Designing a minibinder against a bacterial CapA domain protein

A single tryptophan stands out among the tyrosines and histidines of this binding site, which is built mostly from loops. The target is a bacterial capsule synthesis protein CapA domain-containing protein, and the binder is a 63-residue minibinder.

Target sequence: MNVDVKEIAESVTLSLCGDVMMGRGVDQILPHTSSPELYEPYVRDARDYVGLAEHANGTISRHVSFDYIWGAALEELERFQPEIRLINLETAITRHDTPWPNKGINYRMHPNNAPCLTAAGIQCCALANNHVLDWHYGGLKETLTTLEDNGIAYSGAANTLADASRPAKLPLTGGGRMLVWSFGLADSGIPPEWRAKTSRAGVYLLDSESEEDVEALAQRITAEKHNGDIALISVHWGGNWGYEIPADHRYLAQRLIDAGADIIHGHSSHHPKGMELYHGKPILYGCGDLINDYEGISGHETFHADLALMFFCRWQLDRNEPAALWMTPLRRRRFTLEYASEDEARWLQETLNQVNGPESPTLTMDGDHRLHWLG

Starting binder sequence: MKLRFIEFLFKKFKIDPKDSRQDGFTEEKLEEILEELKKDMDVTDEEYEEVKGVLEELVKMQQ

Every structure and every change in binding described here is a computer prediction, with nothing measured at the bench.

1. What does M1W do, putting tryptophan in place of the methionine at the start of the binder? Result: Predicted binding is reduced. Neither this design nor the starting one can be placed reliably on the target, so contacts offer no explanation. Met1 stays.

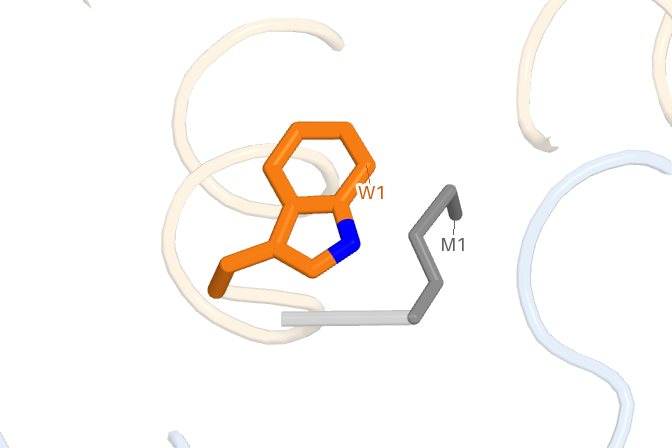
M1W is shown with the old binder laid onto the new pose, the old side chain gray and the new one orange; target residues, blue elsewhere, are too distant to draw. Dashes in these pictures mark polar contacts in a single prediction; the text follows the consensus of the predictions, so the two can differ.

2. How does L3H fare, exchanging a leucine in the binder's first helix for the more polar histidine? Result: It reduces predicted binding. The binder's position remains uncertain, so the loss cannot be traced to a contact. The starting sequence is still the best design so far.

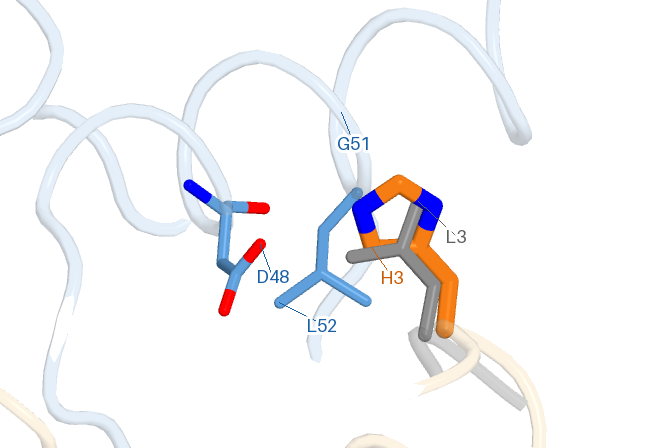
L3H is shown with target residues Asp48, Gly51 and Leu52.

3. What happens when S20G removes a serine side chain from a binder loop? Result: Predicted binding is greatly improved. The binder now takes a definite position, with Gly20 just grazing target Tyr42 and Ile105. Glycine needs little room and allows backbone angles that other residues resist, and either property may help the loop settle. S20G is carried forward.

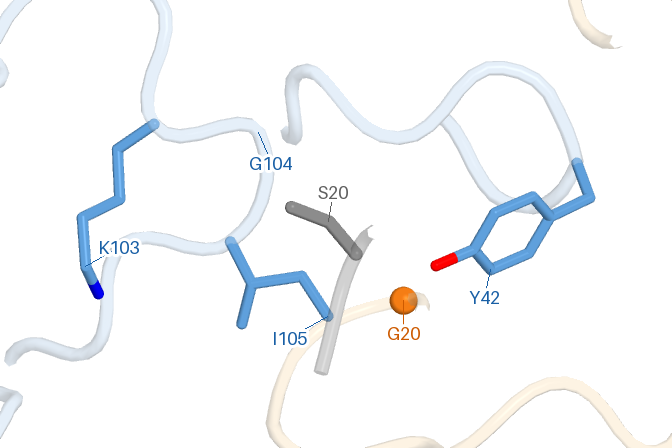
S20G appears beside target Tyr42, Lys103, Gly104 and Ile105.

4. What follows from pairing I15N in the binder's loop with V54L in its third helix? Result: Predicted binding is reduced, and neither change is kept. Asn15 rests against target Tyr42, as isoleucine does, and adds a hydrogen bond to it. Leu54 retains Tyr42 but loses valine's contact with target Pro41. New packing appears elsewhere, while binder Ile6 leaves target Val43 and binder Lys18 loses its hydrogen bond to target His236. Either change could be behind this rearrangement.

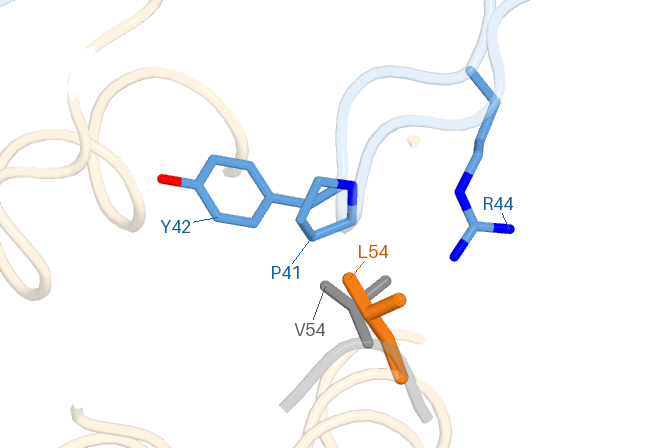
V54L is drawn with target Pro41, Tyr42 and Arg44.

5. What about M1R, which puts a positively charged side chain at the binder's first position? Result: The change reduces predicted binding. Met1 lies against target Tyr42 in the best design so far, whereas arginine finds no lasting partner. Its charged tip may prefer water to that aromatic surface. Methionine is retained.

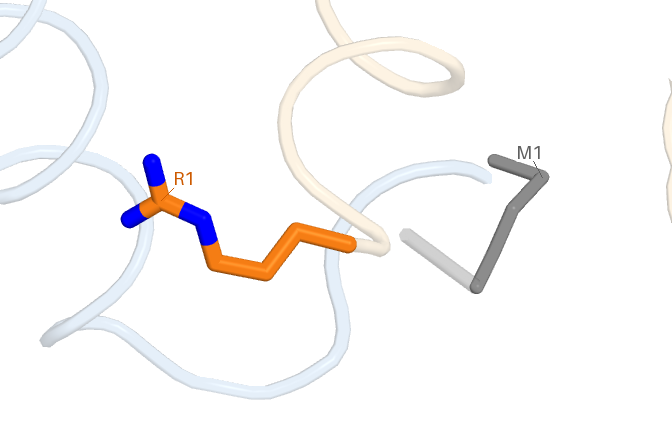
M1R is shown with the old binder laid onto the new pose and no target residue near enough to draw.

6. How does the binder respond to M1H together with D16L, which swaps a loop aspartate for leucine? Result: Predicted binding is sharply reduced. Before the changes, binder Met1 touches target Tyr42, and binder Asp16 hydrogen-bonds to target Asn240, Trp241 and His270. Afterwards the binder has no reliable placement. Leucine's side chain cannot form hydrogen bonds, a plausible cause, although His1 may contribute. Both changes are dropped.

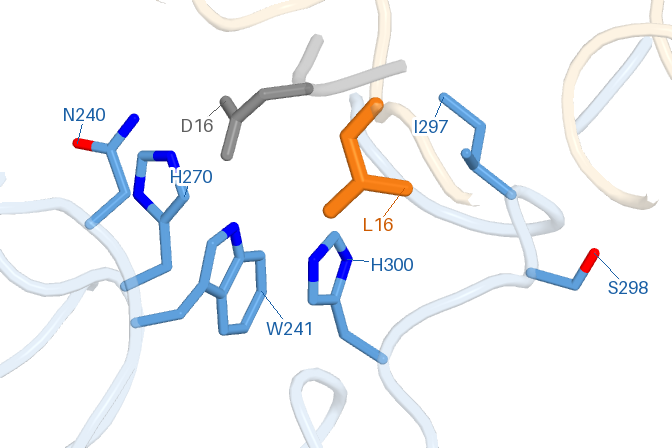
D16L is shown among target Asn240, Trp241, His270, Ile297, Ser298 and His300.

7. What comes of two smaller side chains, Q22V in the loop and V54A in the third helix? Result: Predicted binding is improved by a large margin. Binder position 22 has no steady contact as either glutamine or valine. Ala54 keeps target Pro41 but gives up target Tyr42, which binder Met1 also leaves. These lost contacts do not explain the gain. A smaller residue at 54 might let the helix sit more comfortably, but neither change is tested alone. Both join S20G in the best design so far.

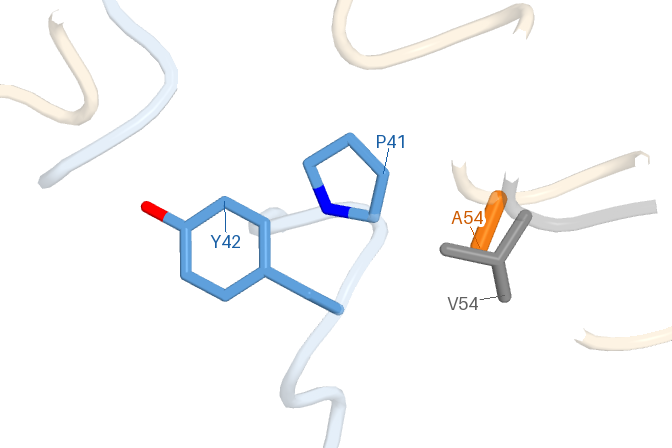
V54A appears with target Pro41 and Tyr42.

8. What if two aspartates in the binder's loop change together, through D16E and D19M? Result: The pair greatly reduces predicted binding and is set aside. Glu16 still hydrogen-bonds to target Trp241 and His270, but only rests against Asn240. Binder Asp19 also hydrogen-bonds to that asparagine, whereas Met19 merely brushes it and nearby residues. Glutamate preserves the charge at 16 but adds a carbon, so its reach may be a poor match, though the methionine could share the blame.

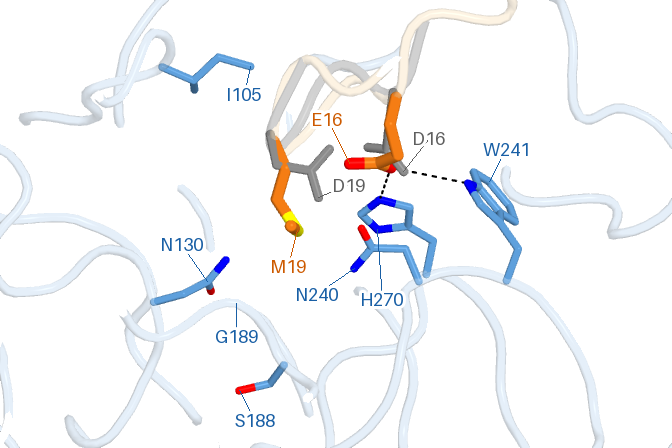
D16E and D19M are shown with target residues including Asn130, Asn240, Trp241 and His270.

9. Where does K11S in the first helix, combined with D16V in the loop, leave the design? Result: Predicted binding is strongly reduced, so neither is kept. Binder position 11 only skims target Ser298, before and after. Val16 holds none of aspartate's contacts, and neighbouring Pro17 loses its backbone hydrogen bond to target Arg24 and its packing against target Ile297. The losses cluster in the loop, which suggests that the nonpolar, branched valine is the costlier change.

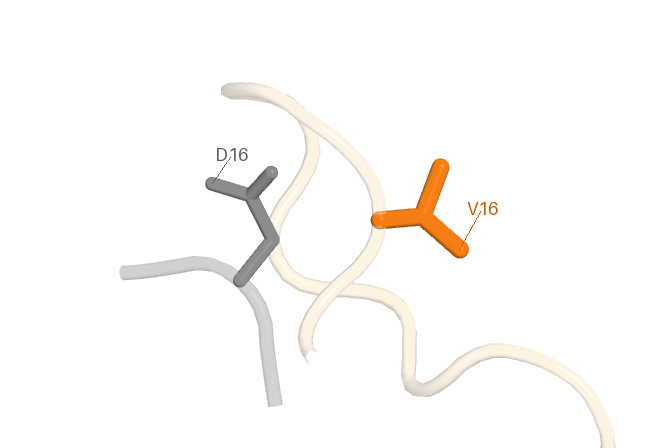
D16V is shown with the old binder laid onto the new pose and no target residue within drawing distance.

10. What is the effect of E7P, a proline for a glutamate in the first helix? Result: Predicted binding is reduced. Binder Glu7 lies against Leu52 and His55 on a target helix and hydrogen-bonds to the histidine. Pro7 keeps only Leu52, and binder Phe10 loses target Val43. Proline cannot replace the polar bond and may also distort the binder's helix. Glu7 stays.

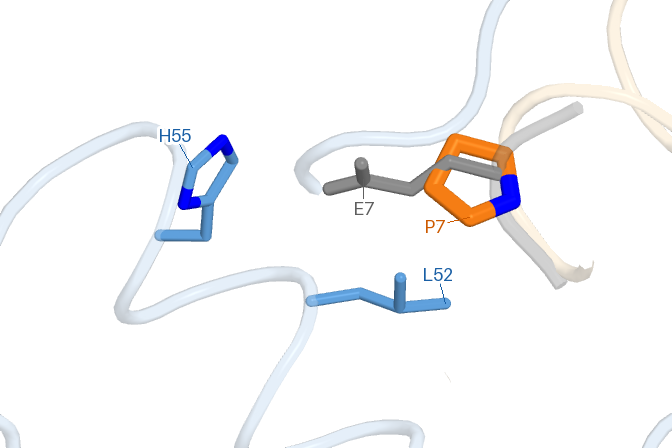
E7P is drawn beside target Leu52 and His55.

11. How do two leucines fare, F13L in the first helix and V59L in the third? Result: Together they improve predicted binding. Neither position makes a lasting contact with the target before or after, so the interface gives no direct explanation. Leucine is well suited to helices and may help the binder's own fold. Both changes enter the best design so far, their separate contributions unknown.

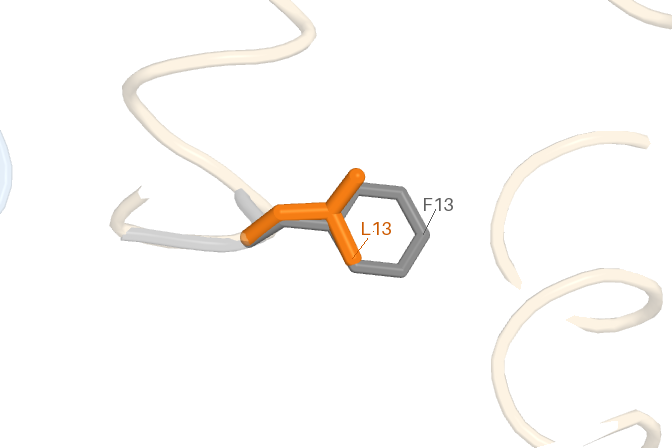
F13L is shown with no target residue close enough to draw.

12. What happens when I6V shortens a side chain in the first helix and D16S shortens one in the loop? Result: This design has reduced predicted binding and is not kept. Val6 retains target Val43 and Leu52 but misses Asp48, which isoleucine reaches. Ser16 hydrogen-bonds to target Asn240 but lacks aspartate's bonds to Trp241 and His270. The surviving bond may be why the loss is milder than with the other replacements so far at 16, although the accompanying changes differ.

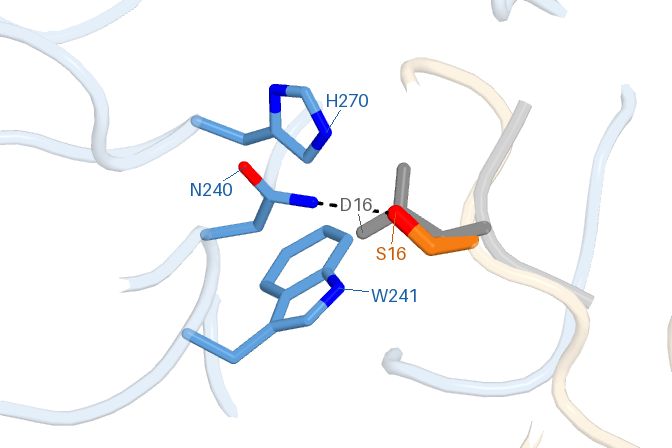
D16S appears with target Asn240, Trp241 and His270.

13. What does removing two neighbouring loop charges with K18N and D19L do? Result: Predicted binding is essentially unchanged. Binder Lys18 forms a salt bridge with target Glu90 and hydrogen-bonds to target His236 and the backbone of Ser268. Asn18 trades these for hydrogen bonds to target Glu90, Asn130, His131 and Tyr294, while staying against His131 and His270. Leu19 touches target Asn240 without aspartate's hydrogen bond. One polar network seems to compensate for another, and the best design so far keeps its Lys18 and Asp19.

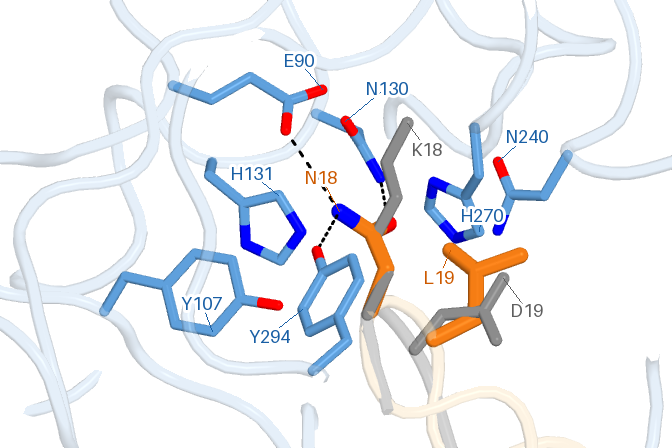
K18N and D19L are shown with target residues including Glu90, Asn130, His131, Asn240 and Tyr294.

14. How does I6M in the first helix perform alongside D16L in the loop? Result: Predicted binding is greatly reduced. Met6 keeps target Val43 and Asp48 but loses Leu52. Leu16 replaces aspartate's hydrogen bonds with glancing contacts, and the backbone of binder Pro17 lets go of target Arg24 and Tyr107. This fits a need for a polar side chain at 16, without clearing Met6. Neither change is carried forward.

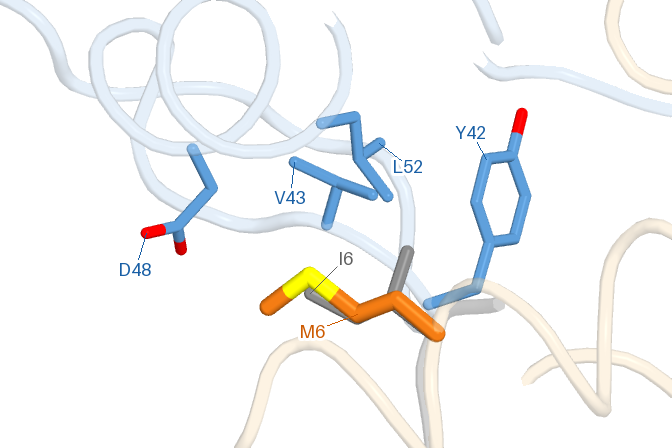
I6M is drawn with target Tyr42, Val43, Asp48 and Leu52.

15. What about K11P, which replaces a lysine in the first helix with proline? Result: It reduces predicted binding. Pro11 sits against target Ser298, which lysine only grazes, and binder Lys18 gains packing against target Glu90. Added contacts do not account for the decline. The cost may lie in the helix, since proline lacks the backbone hydrogen used in helical bonding. Lys11 remains.

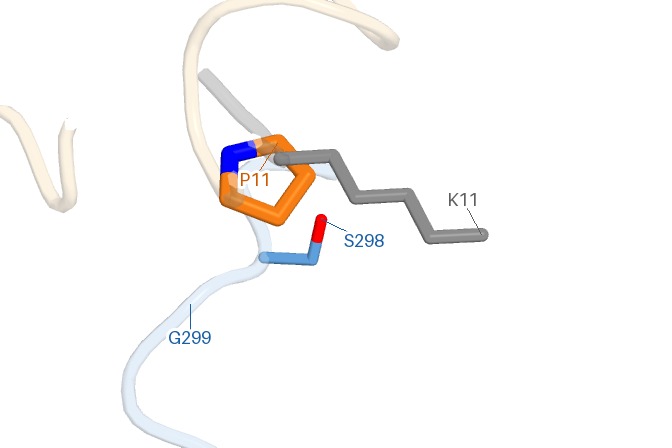
K11P appears beside target Ser298 and Gly299.

16. What follows from G20A in the loop together with Q62N in the third helix? Result: Predicted binding is reduced, and both are dropped. Ala20 presses against target Tyr42 and Ile105, which glycine scarcely reaches, while position 62 has no steady contact either way. Binder Lys18 gains a salt bridge to the target's Asp19, but binder Phe10 loses target Val43. The added methyl group may crowd or stiffen the loop, though an effect of Asn62 cannot be excluded.

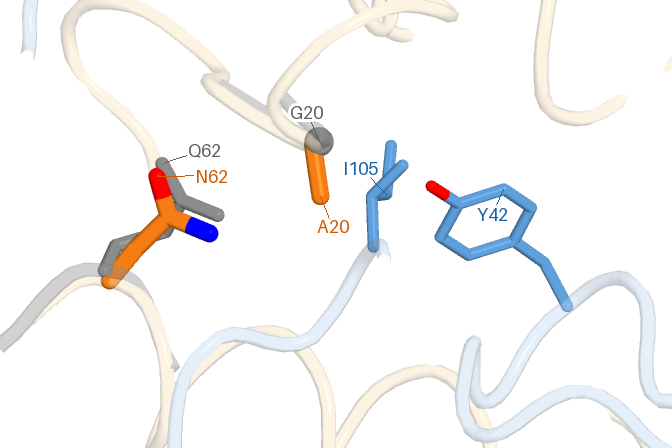
G20A and Q62N are shown with target Tyr42 and Ile105.

The best design overall is design 11, which carries F13L, S20G, Q22V, V54A and V59L. Its predicted binding is greatly improved over the start, and its interface is modelled with confidence.

Final binder sequence: MKLRFIEFLFKKLKIDPKDGRVDGFTEEKLEEILEELKKDMDVTDEEYEEVKGALEELLKMQQ

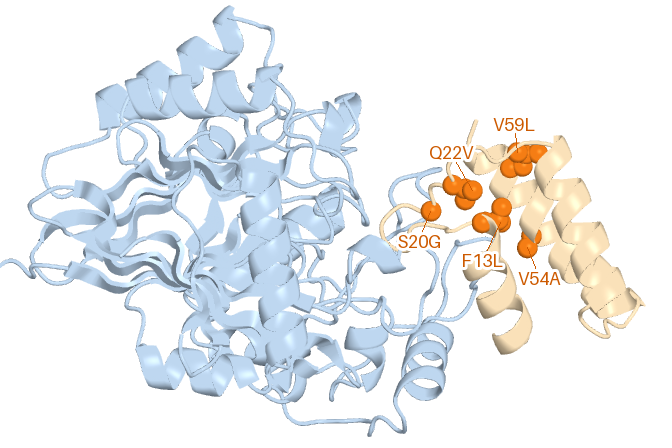
The whole final complex shows the target in pale blue and the binder in pale orange, with side chains that differ from the start as orange spheres.

What, then, does this target want? The predictions favor a binder loop that meets its polar residues closely. Aspartate is preferred at 16, bonding to target Asn240, Trp241 and His270; every design replacing it fares worse, though each carries a second change. Binder Pro17 offers its backbone to target Arg24 and Tyr107 and rests against Tyr294 and Ile297. Position 18 suits a polar side chain that reaches target Glu90, either lysine or, alongside Leu19, asparagine. At 20, glycine is favored.

Around that loop, the predictions favor mostly hydrophobic helix faces. Binder Leu3, Ile6 and Phe10 gather around target Leu52, while binder Glu7 bonds to target His55. Binder Ile15 and Leu58 cover target Tyr42, binder Ala54 and Met61 meet target Pro41, and binder Glu57 pairs with target Arg44. The choices to avoid are proline at 7 or 11 in the first helix, serine and perhaps alanine at 20, and a nonpolar side chain at 16.